# Fitting a helical minibinder to a YCII-related domain

The surface this binder covers has two parts. One is a helix of the target, with short loops nearby, that displays nonpolar side chains among polar and charged ones. The other is a neighboring strand in which leucine and isoleucine mingle with acidic residues. The target is a YCII-related domain-containing protein from Chryseobacterium, and the sequence used may represent only one domain of it.

Target sequence: MLNMKTFICLLRTEPERLTQTQIEKLGSLWKMFISRMIQNNQLLEIDIFREPGAVIREDHRPFFGYYSDEYKTSVTGFIKISCENLEAAIALCNIMPTISAGGTIEVRELQEAKIF

Starting binder, 73 residues: SKRNGRIVRKLFRFKLLQWYNWYRETGKSGSGILTHFRGLAKELADETKDPDVKKVLNETIEKVDELLEEVSQ

Predicted starting complex, target first:
Amino acid sequence: MLNMKTFICLLRTEPERLTQTQIEKLGSLWKMFISRMIQNNQLLEIDIFREPGAVIREDHRPFFGYYSDEYKTSVTGFIKISCENLEAAIALCNIMPTISAGGTIEVRELQEAKIF
Amino acid sequence: SKRNGRIVRKLFRFKLLQWYNWYRETGKSGSGILTHFRGLAKELADETKDPDVKKVLNETIEKVDELLEEVSQ
């Protein structure tokens, strides 16, 4: 933990109705992940987006919705975490309930600009 | 820590929003979902040594109990 870096984890989910049993199972996984992240001071920020948003393209006209990739998923929220390196960040993201729910996570290291 | 308390508060507010959306979409009370979330909050409150987190979790439990009472009517 000498040189911790900040990663943003973009949570991509497909809208889908969950059963009560699925909500409860995913909630238990979520609790375990959060407990670990709080204990290690690795969870810096989390937010879930309100729907819908807007996409503004080259013609400067907003499309009110969200950007979907070719698999029909969109970024629905993010988590910001502190880790030593990308490999550690990937390992933490692999235990997140997002993956168990069939979503994906895009993990990106934040660029530092402190030299300015 | 204040940051951990803020994060835990936000996370449970999102869980309650998840319950609320389920409740609205299905027309069912979702008392089992609320009871489950209450149990998660209680487990975390019992294990944490962070007083800010513990306070937020106890407040969350009180809010869930209010919602459970409301849906029982």

Binder helix 1 runs from the target's strand, around Leu44 to Ile48, past Trp30 toward Ile23 and Arg17. Binder helix 2 follows the target's helix from Gln20 to Ser35, while helix 3 lies mostly away from the interface.

All structures and changes in binding described here come from computation, not from measurement. Each trial mutates the baseline, meaning the best design so far, and is compared with it.

## Trial 1: p.Trp22Tyr

Binder Trp22, in helix 1, rests against target Ile23. The mutation substitutes a smaller aromatic ring bearing a hydroxyl group.

The variant is a better predicted binder and becomes the baseline. Tyr22 keeps the contact with Ile23 and also reaches target Gln20. Elsewhere, binder His36 gains a hydrogen bond to target Ser28, binder Leu40 meets that same serine, and binder Lys10 settles against target Asp47, although binder Leu11 leaves target Trp30 and Ile46. Tyrosine may suit this partly polar site while letting the helices seat differently.

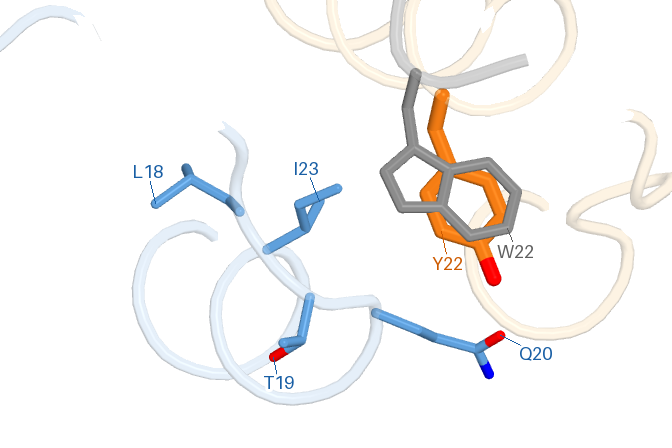
The p.Trp22Tyr site, with the old side chain in gray, the new one in orange, and target Leu18, Thr19, Gln20 and Ile23 in blue. In every panel, a dashed line is a polar contact in that particular model; the description keeps to bonds found in a majority of the models.

## Trial 2: p.Gly32Leu

Gly32, in binder helix 2, only grazes target Gln20 and Glu24. Leucine puts a branched hydrocarbon where there was no side chain.

This is a much poorer predicted binder, so glycine stays. Leu32 does contact Gln20, and some packing appears farther away, but binder Tyr22 loses target Ile23 and binder His36 loses its hydrogen bond to target Ser28. The added bulk probably props this end of the binder away from the target helix.

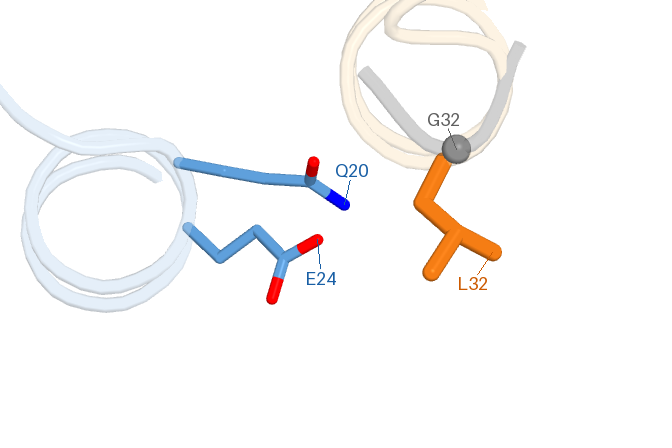
The p.Gly32Leu site beside target Gln20 and Glu24.

## Trial 3: p.Arg3Tyr

Near the start of helix 1, binder Arg3 lies against target Leu44. Tyrosine replaces its flexible, positively charged chain with a rigid, neutral ring.

The result is a much poorer predicted binder and is discarded. The variant cannot be placed on the target with confidence, so its contacts are unknown. Arginine may fit because its hydrocarbon stem can cover the leucine while its charged tip stays in water.

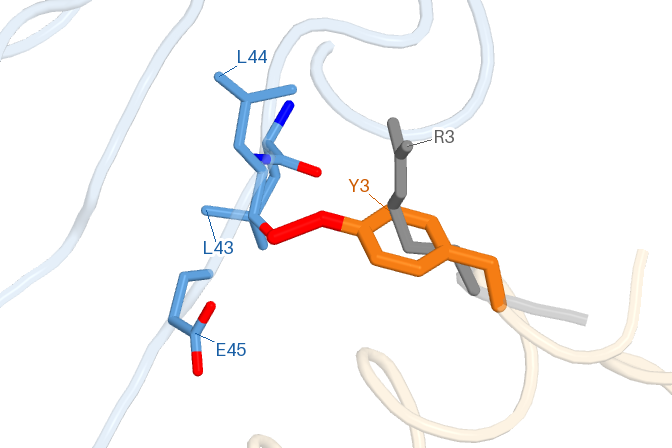
The p.Arg3Tyr site with target Leu43, Leu44 and Glu45.

## Trial 4: p.Asn4Ile

Binder Asn4, also in helix 1, touches target Ile38. The mutation exchanges its polar amide for a nonpolar, β-branched side chain.

Isoleucine makes the design a much poorer predicted binder, and Asn4 is retained. Ile4 still touches Ile38. Binder Arg3 gains a hydrogen bond to the backbone of target Leu43 and binder Leu11 regains target Ile46, but binder Lys10 loses its hydrogen bond to the Ile46 backbone. A shift of helix 1 along the strand may be responsible. Pairing one hydrophobic residue with another does not guarantee a gain.

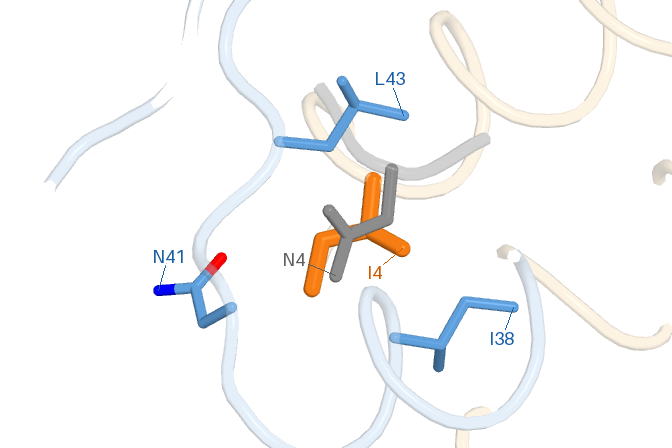
The p.Asn4Ile site near target Ile38, Asn41 and Leu43.

## Trial 5: p.Arg6Met

Binder Arg6, in helix 1, makes only glancing contact with target Leu44. Methionine is also long and flexible but carries no charge.

The variant is a poorer predicted binder and is set aside. Met6 finds no lasting partner on the target. So faint an original contact hardly explains the decline, though the positive charge may be useful near a strand that carries target Glu45 and Asp47.

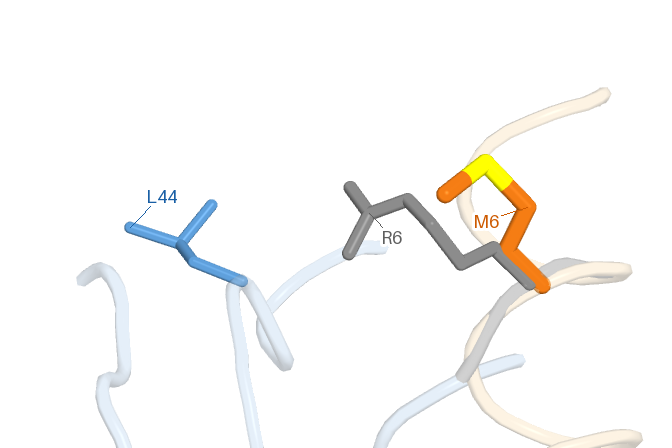
The p.Arg6Met site and target Leu44.

## Trial 6: p.Arg6His

The same binder arginine, at the fringe of target Leu44, now becomes histidine, which is shorter and mostly uncharged at neutral pH.

This too is a poorer predicted binder, leaving Arg6 in place. His6 has no persistent contact with the target. Two chemically different replacements give the same outcome, which suggests that something both lack, such as arginine's full charge or reach, matters here.

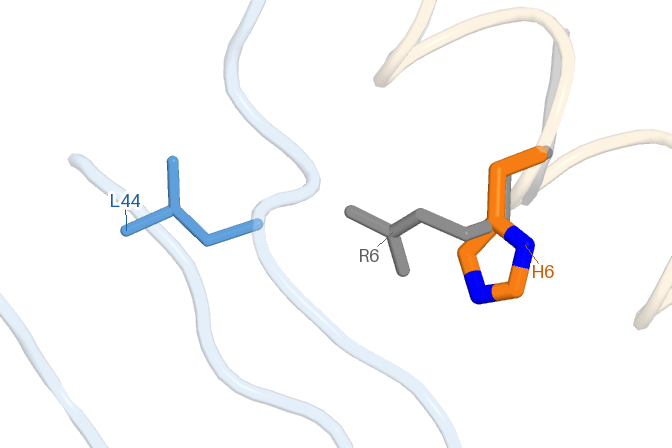
The p.Arg6His site and target Leu44.

## Trial 7: p.Gln18Ile and p.Val53Trp

Binder Gln18, in helix 1, borders target Ile23 and contacts it, while binder Val53, in helix 3, just brushes target Ile38. The first mutation removes a polar group, and the second adds a large ring.

Together they give a much poorer predicted binder, and neither is kept. No reliable arrangement of the complex emerges. Tryptophan could crowd the binder's own helices, or isoleucine could fit badly at the interface, but the paired change cannot separate these possibilities.

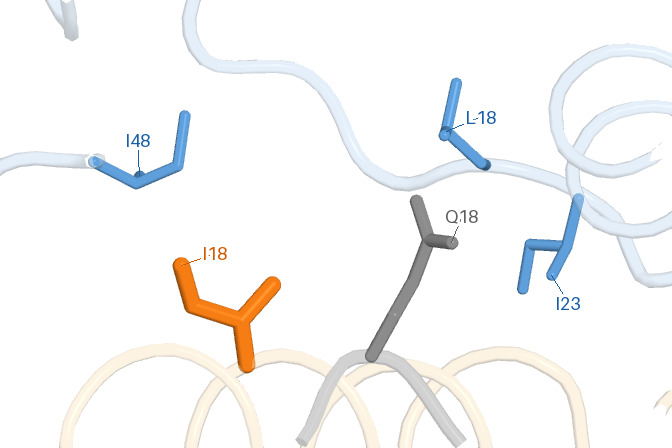
The p.Gln18Ile site with target Leu18, Ile23 and Ile48, shown with the variant superimposed on the earlier design's pose.

## Trial 8: p.Glu25Arg

Toward the end of helix 1, binder Glu25 forms a salt bridge with Arg17 in a target loop. The mutation reverses the binder residue's charge.

The new design is a better predicted binder and takes over as the baseline. Arg25 lies against Arg17, despite their like charges, and hydrogen-bonds to the backbone of target Leu18. Binder Val8 meanwhile loses contact with target Ile38. Exposed salt bridges are often worth little because water competes for both partners, and the backbone bond and added packing plausibly outweigh the repulsion.

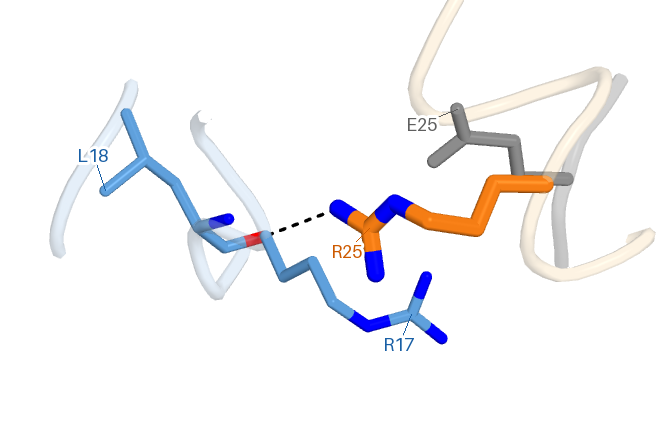
The p.Glu25Arg site with target Arg17 and Leu18.

## Trial 9: p.Lys63Arg

Binder Lys63 sits in helix 3 and has no regular contact with the target. Arginine preserves its positive charge.

The variant is a comparable predicted binder, and the baseline stands. Arg63 likewise stays clear of the target, so a conservative change here probably has little to act on.

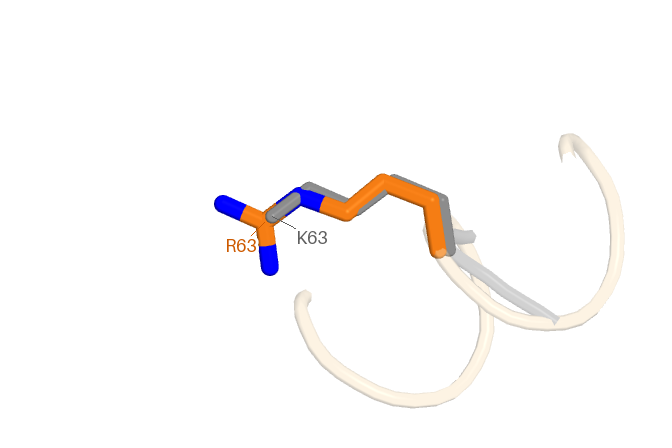
The p.Lys63Arg site, with no target residue near enough to draw.

## Trial 10: p.Ile7Leu and p.Lys10Ala

Both positions are in binder helix 1, facing the strand region. Ile7 contacts target Leu43 and Leu44. Lys10 lies against target Ile46 and Asp47, hydrogen-bonding to the backbone of the former and making a salt bridge with the latter.

The double mutant is a much poorer predicted binder and is dropped. Leu7 spreads across target Leu43 through Ile46, but Ala10 scarcely reaches Ile46 and can make neither polar interaction. Binder Arg3, Phe14 and Leu44 also lose contacts. Removing the lysine is the likelier cause, although neither mutation is tested alone.

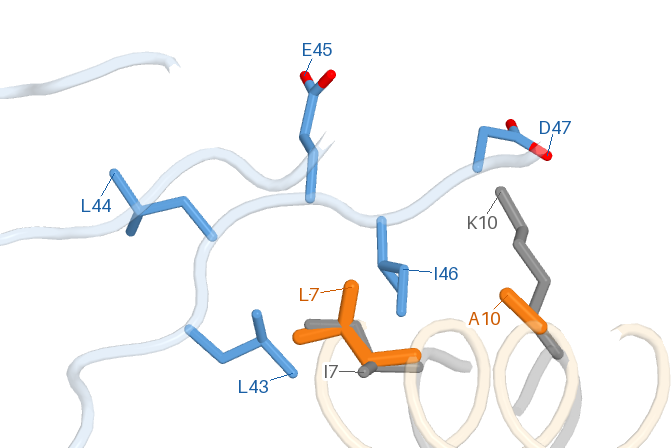
The p.Ile7Leu and p.Lys10Ala sites along target Leu43, Leu44, Glu45, Ile46 and Asp47.

## Trial 11: p.Tyr20Ala

Binder Tyr20 belongs to helix 1 but does not consistently touch the target. Alanine removes its ring.

The design is neither a better nor a poorer predicted binder, and the baseline keeps Tyr20. Ala20 also makes no sustained contact, suggesting that the ring contributes little to this interface.

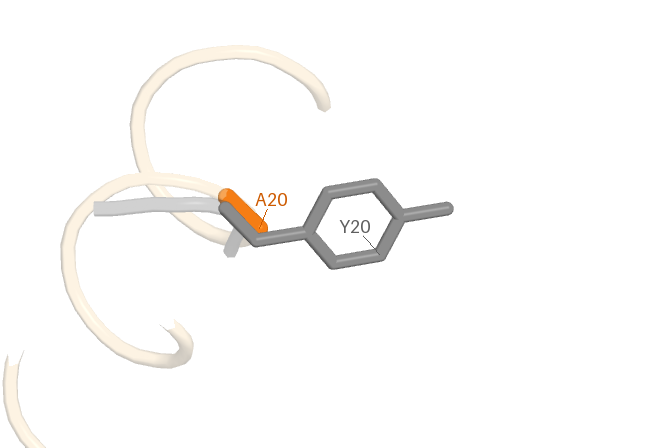
The p.Tyr20Ala site, which has no target residue within drawing range.

## Trial 12: p.Glu43Asp

Binder Glu43, in helix 2, forms a salt bridge with target Lys31. Aspartate offers the same charge on a shorter chain.

This yields a similar predicted binder and is not adopted. Asp43 maintains the bridge, while binder Glu47 loses its own bridge to Lys31. The flexible lysine apparently accommodates either acid, and its second partner may add little.

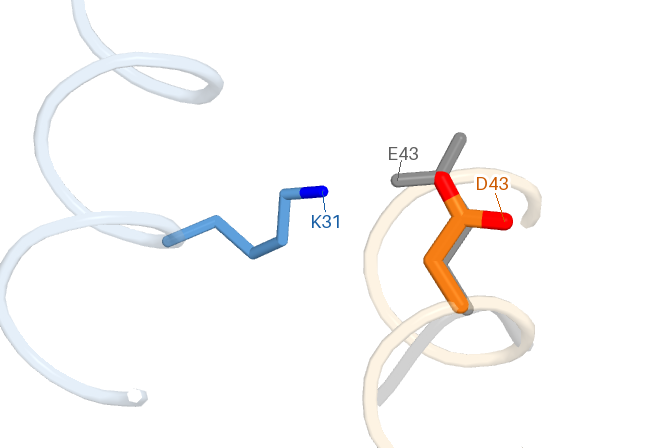
The p.Glu43Asp site opposite target Lys31.

## Trial 13: p.Lys15Phe and p.Leu44Met

Binder Lys15, in helix 1, leans on target Trp30. Binder Leu44, in helix 2, touches target Lys31 and Ser35. The mutations introduce an aromatic ring at the first position and an unbranched nonpolar chain at the second.

The pair produces a better predicted binder, and both mutations enter the baseline. Phe15 contacts target Gly27 as well as Trp30, while Met44 retains only Lys31. Binder Ile7 shifts from target Leu44 to Ile46, binder Phe14 leaves target Asp47, and binder Glu47 loses its hydrogen bond to target Ser35. A ring beside tryptophan, filling the space over a glycine, is an attractive explanation, but the gain can be assigned only to the pair.

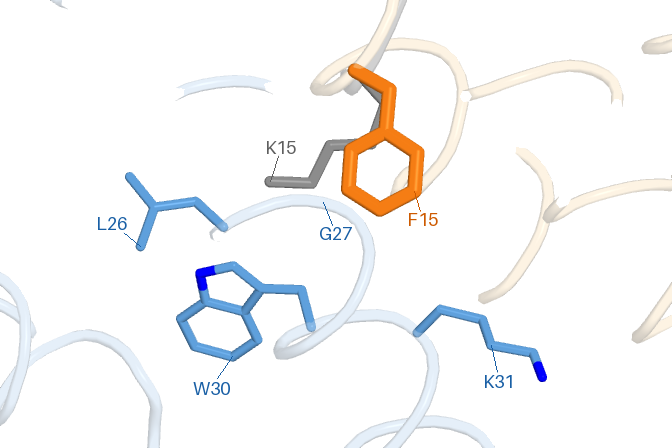
The p.Lys15Phe site with target Leu26, Gly27, Trp30 and Lys31.

## Trial 14: p.Phe14Gln

Binder Phe14, in helix 1, sits against Ile48 on the target strand. Glutamine replaces its ring with a polar chain.

The variant is about as good a predicted binder as the baseline, which keeps Phe14. Gln14 still contacts Ile48. Its methylene groups may supply all the packing this position needs.

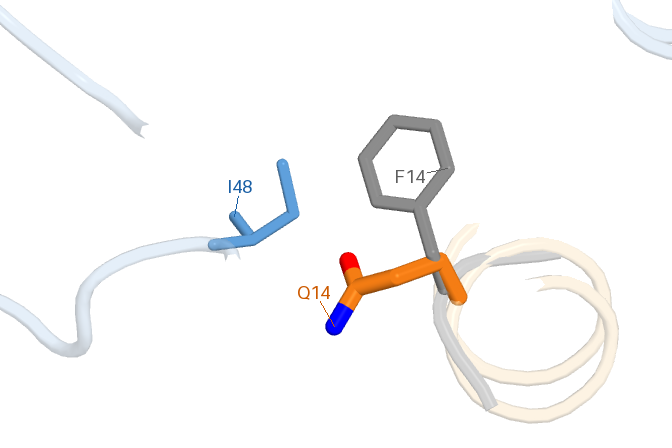
The p.Phe14Gln site next to target Ile48.

## Trial 15: p.Phe37Tyr

In helix 2, binder Phe37 contacts target Ile23. The mutation adds a hydroxyl to the ring.

The outcome is an essentially equivalent predicted binder, so Phe37 remains. Tyr37 only skims target Ile23 and Gly27. The looser contact seems to cost little, perhaps because binder Tyr22 and Ile33 also cover Ile23 in the baseline.

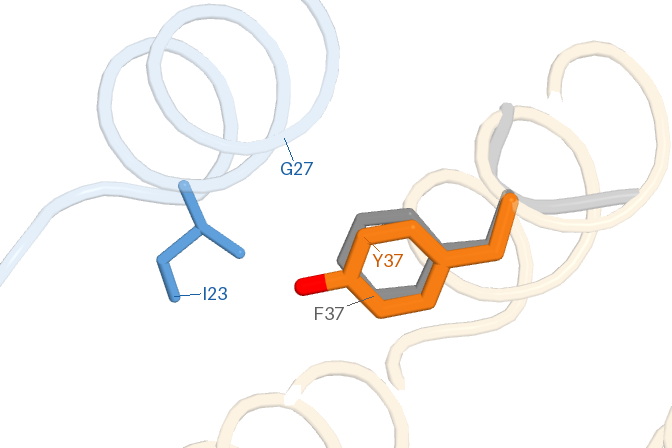
The p.Phe37Tyr site with target Ile23 and Gly27.

## Trial 16: p.Ile7Phe

Binder Ile7, in helix 1, now touches target Leu43 and Ile46. Phenylalanine is larger and flatter, but also nonpolar.

The variant is a predicted binder on a par with the baseline and is not carried forward. Phe7 reaches target Ile38, Leu43, Leu44 and Glu45 but gives up Ile46. Binder Arg3 loses target Leu44, and binder Lys10 no longer rests against target Asp47. The ring's wider reach is probably offset by what its neighbors surrender.

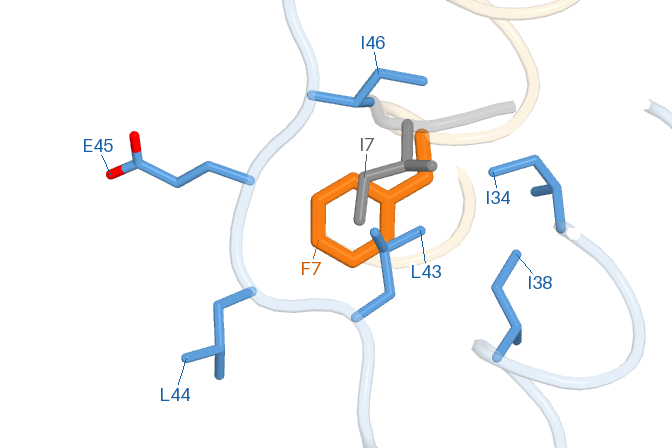
The p.Ile7Phe site among target Ile34, Ile38, Leu43, Leu44, Glu45 and Ile46.

## What this target wants from a binder

The best design is the baseline from trial 13, carrying p.Lys15Phe, p.Trp22Tyr, p.Glu25Arg and p.Leu44Met. It is a much better predicted binder than the starting design, and its interface is modelled with confidence.

Final binder: SKRNGRIVRKLFRFFLLQWYNYYRRTGKSGSGILTHFRGLAKEMADETKDPDVKKVLNETIEKVDELLEEVSQ

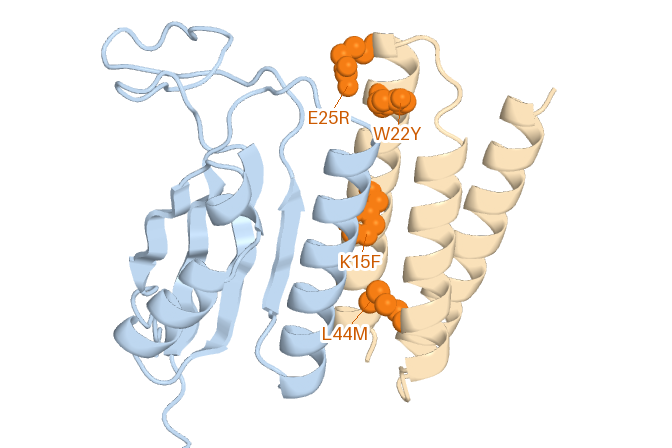
The complete final complex, with the target in pale blue, the binder in pale orange and the side chains that differ from the start as orange spheres.

Along the target's strand, the predictions favor a mixture of polar and nonpolar binder residues. Arg3, Asn4 and Arg6 are preferred to every replacement tried. Position 7 accepts isoleucine or phenylalanine against target Leu43, and position 14 accepts phenylalanine or glutamine against target Ile48. Binder Lys10 appears to be an anchor through the target's Ile46 backbone and Asp47, though it is never mutated alone.

Along the target's helix, the predictions favor binder Tyr22 over tryptophan against Gln20 and Ile23, and binder Phe15 over Gly27 and Trp30 in combination with binder Met44. Position 43 can present either acid to target Lys31, and position 37 can carry phenylalanine or tyrosine. Binder Leu11, Ile33, His36 and Leu40 also line the interface but are untested. At the target's loop, binder Arg25, with its hydrogen bond to the Leu18 backbone, is preferred to a glutamate paired with Arg17.

The predictions argue against bulk at binder Gly32, against tyrosine at position 3, isoleucine at 4 and methionine or histidine at 6, and against the paired mutations tried at 18 and 53 and at 7 and 10. The changes at positions 20 and 63, away from the interface, bring no expected benefit.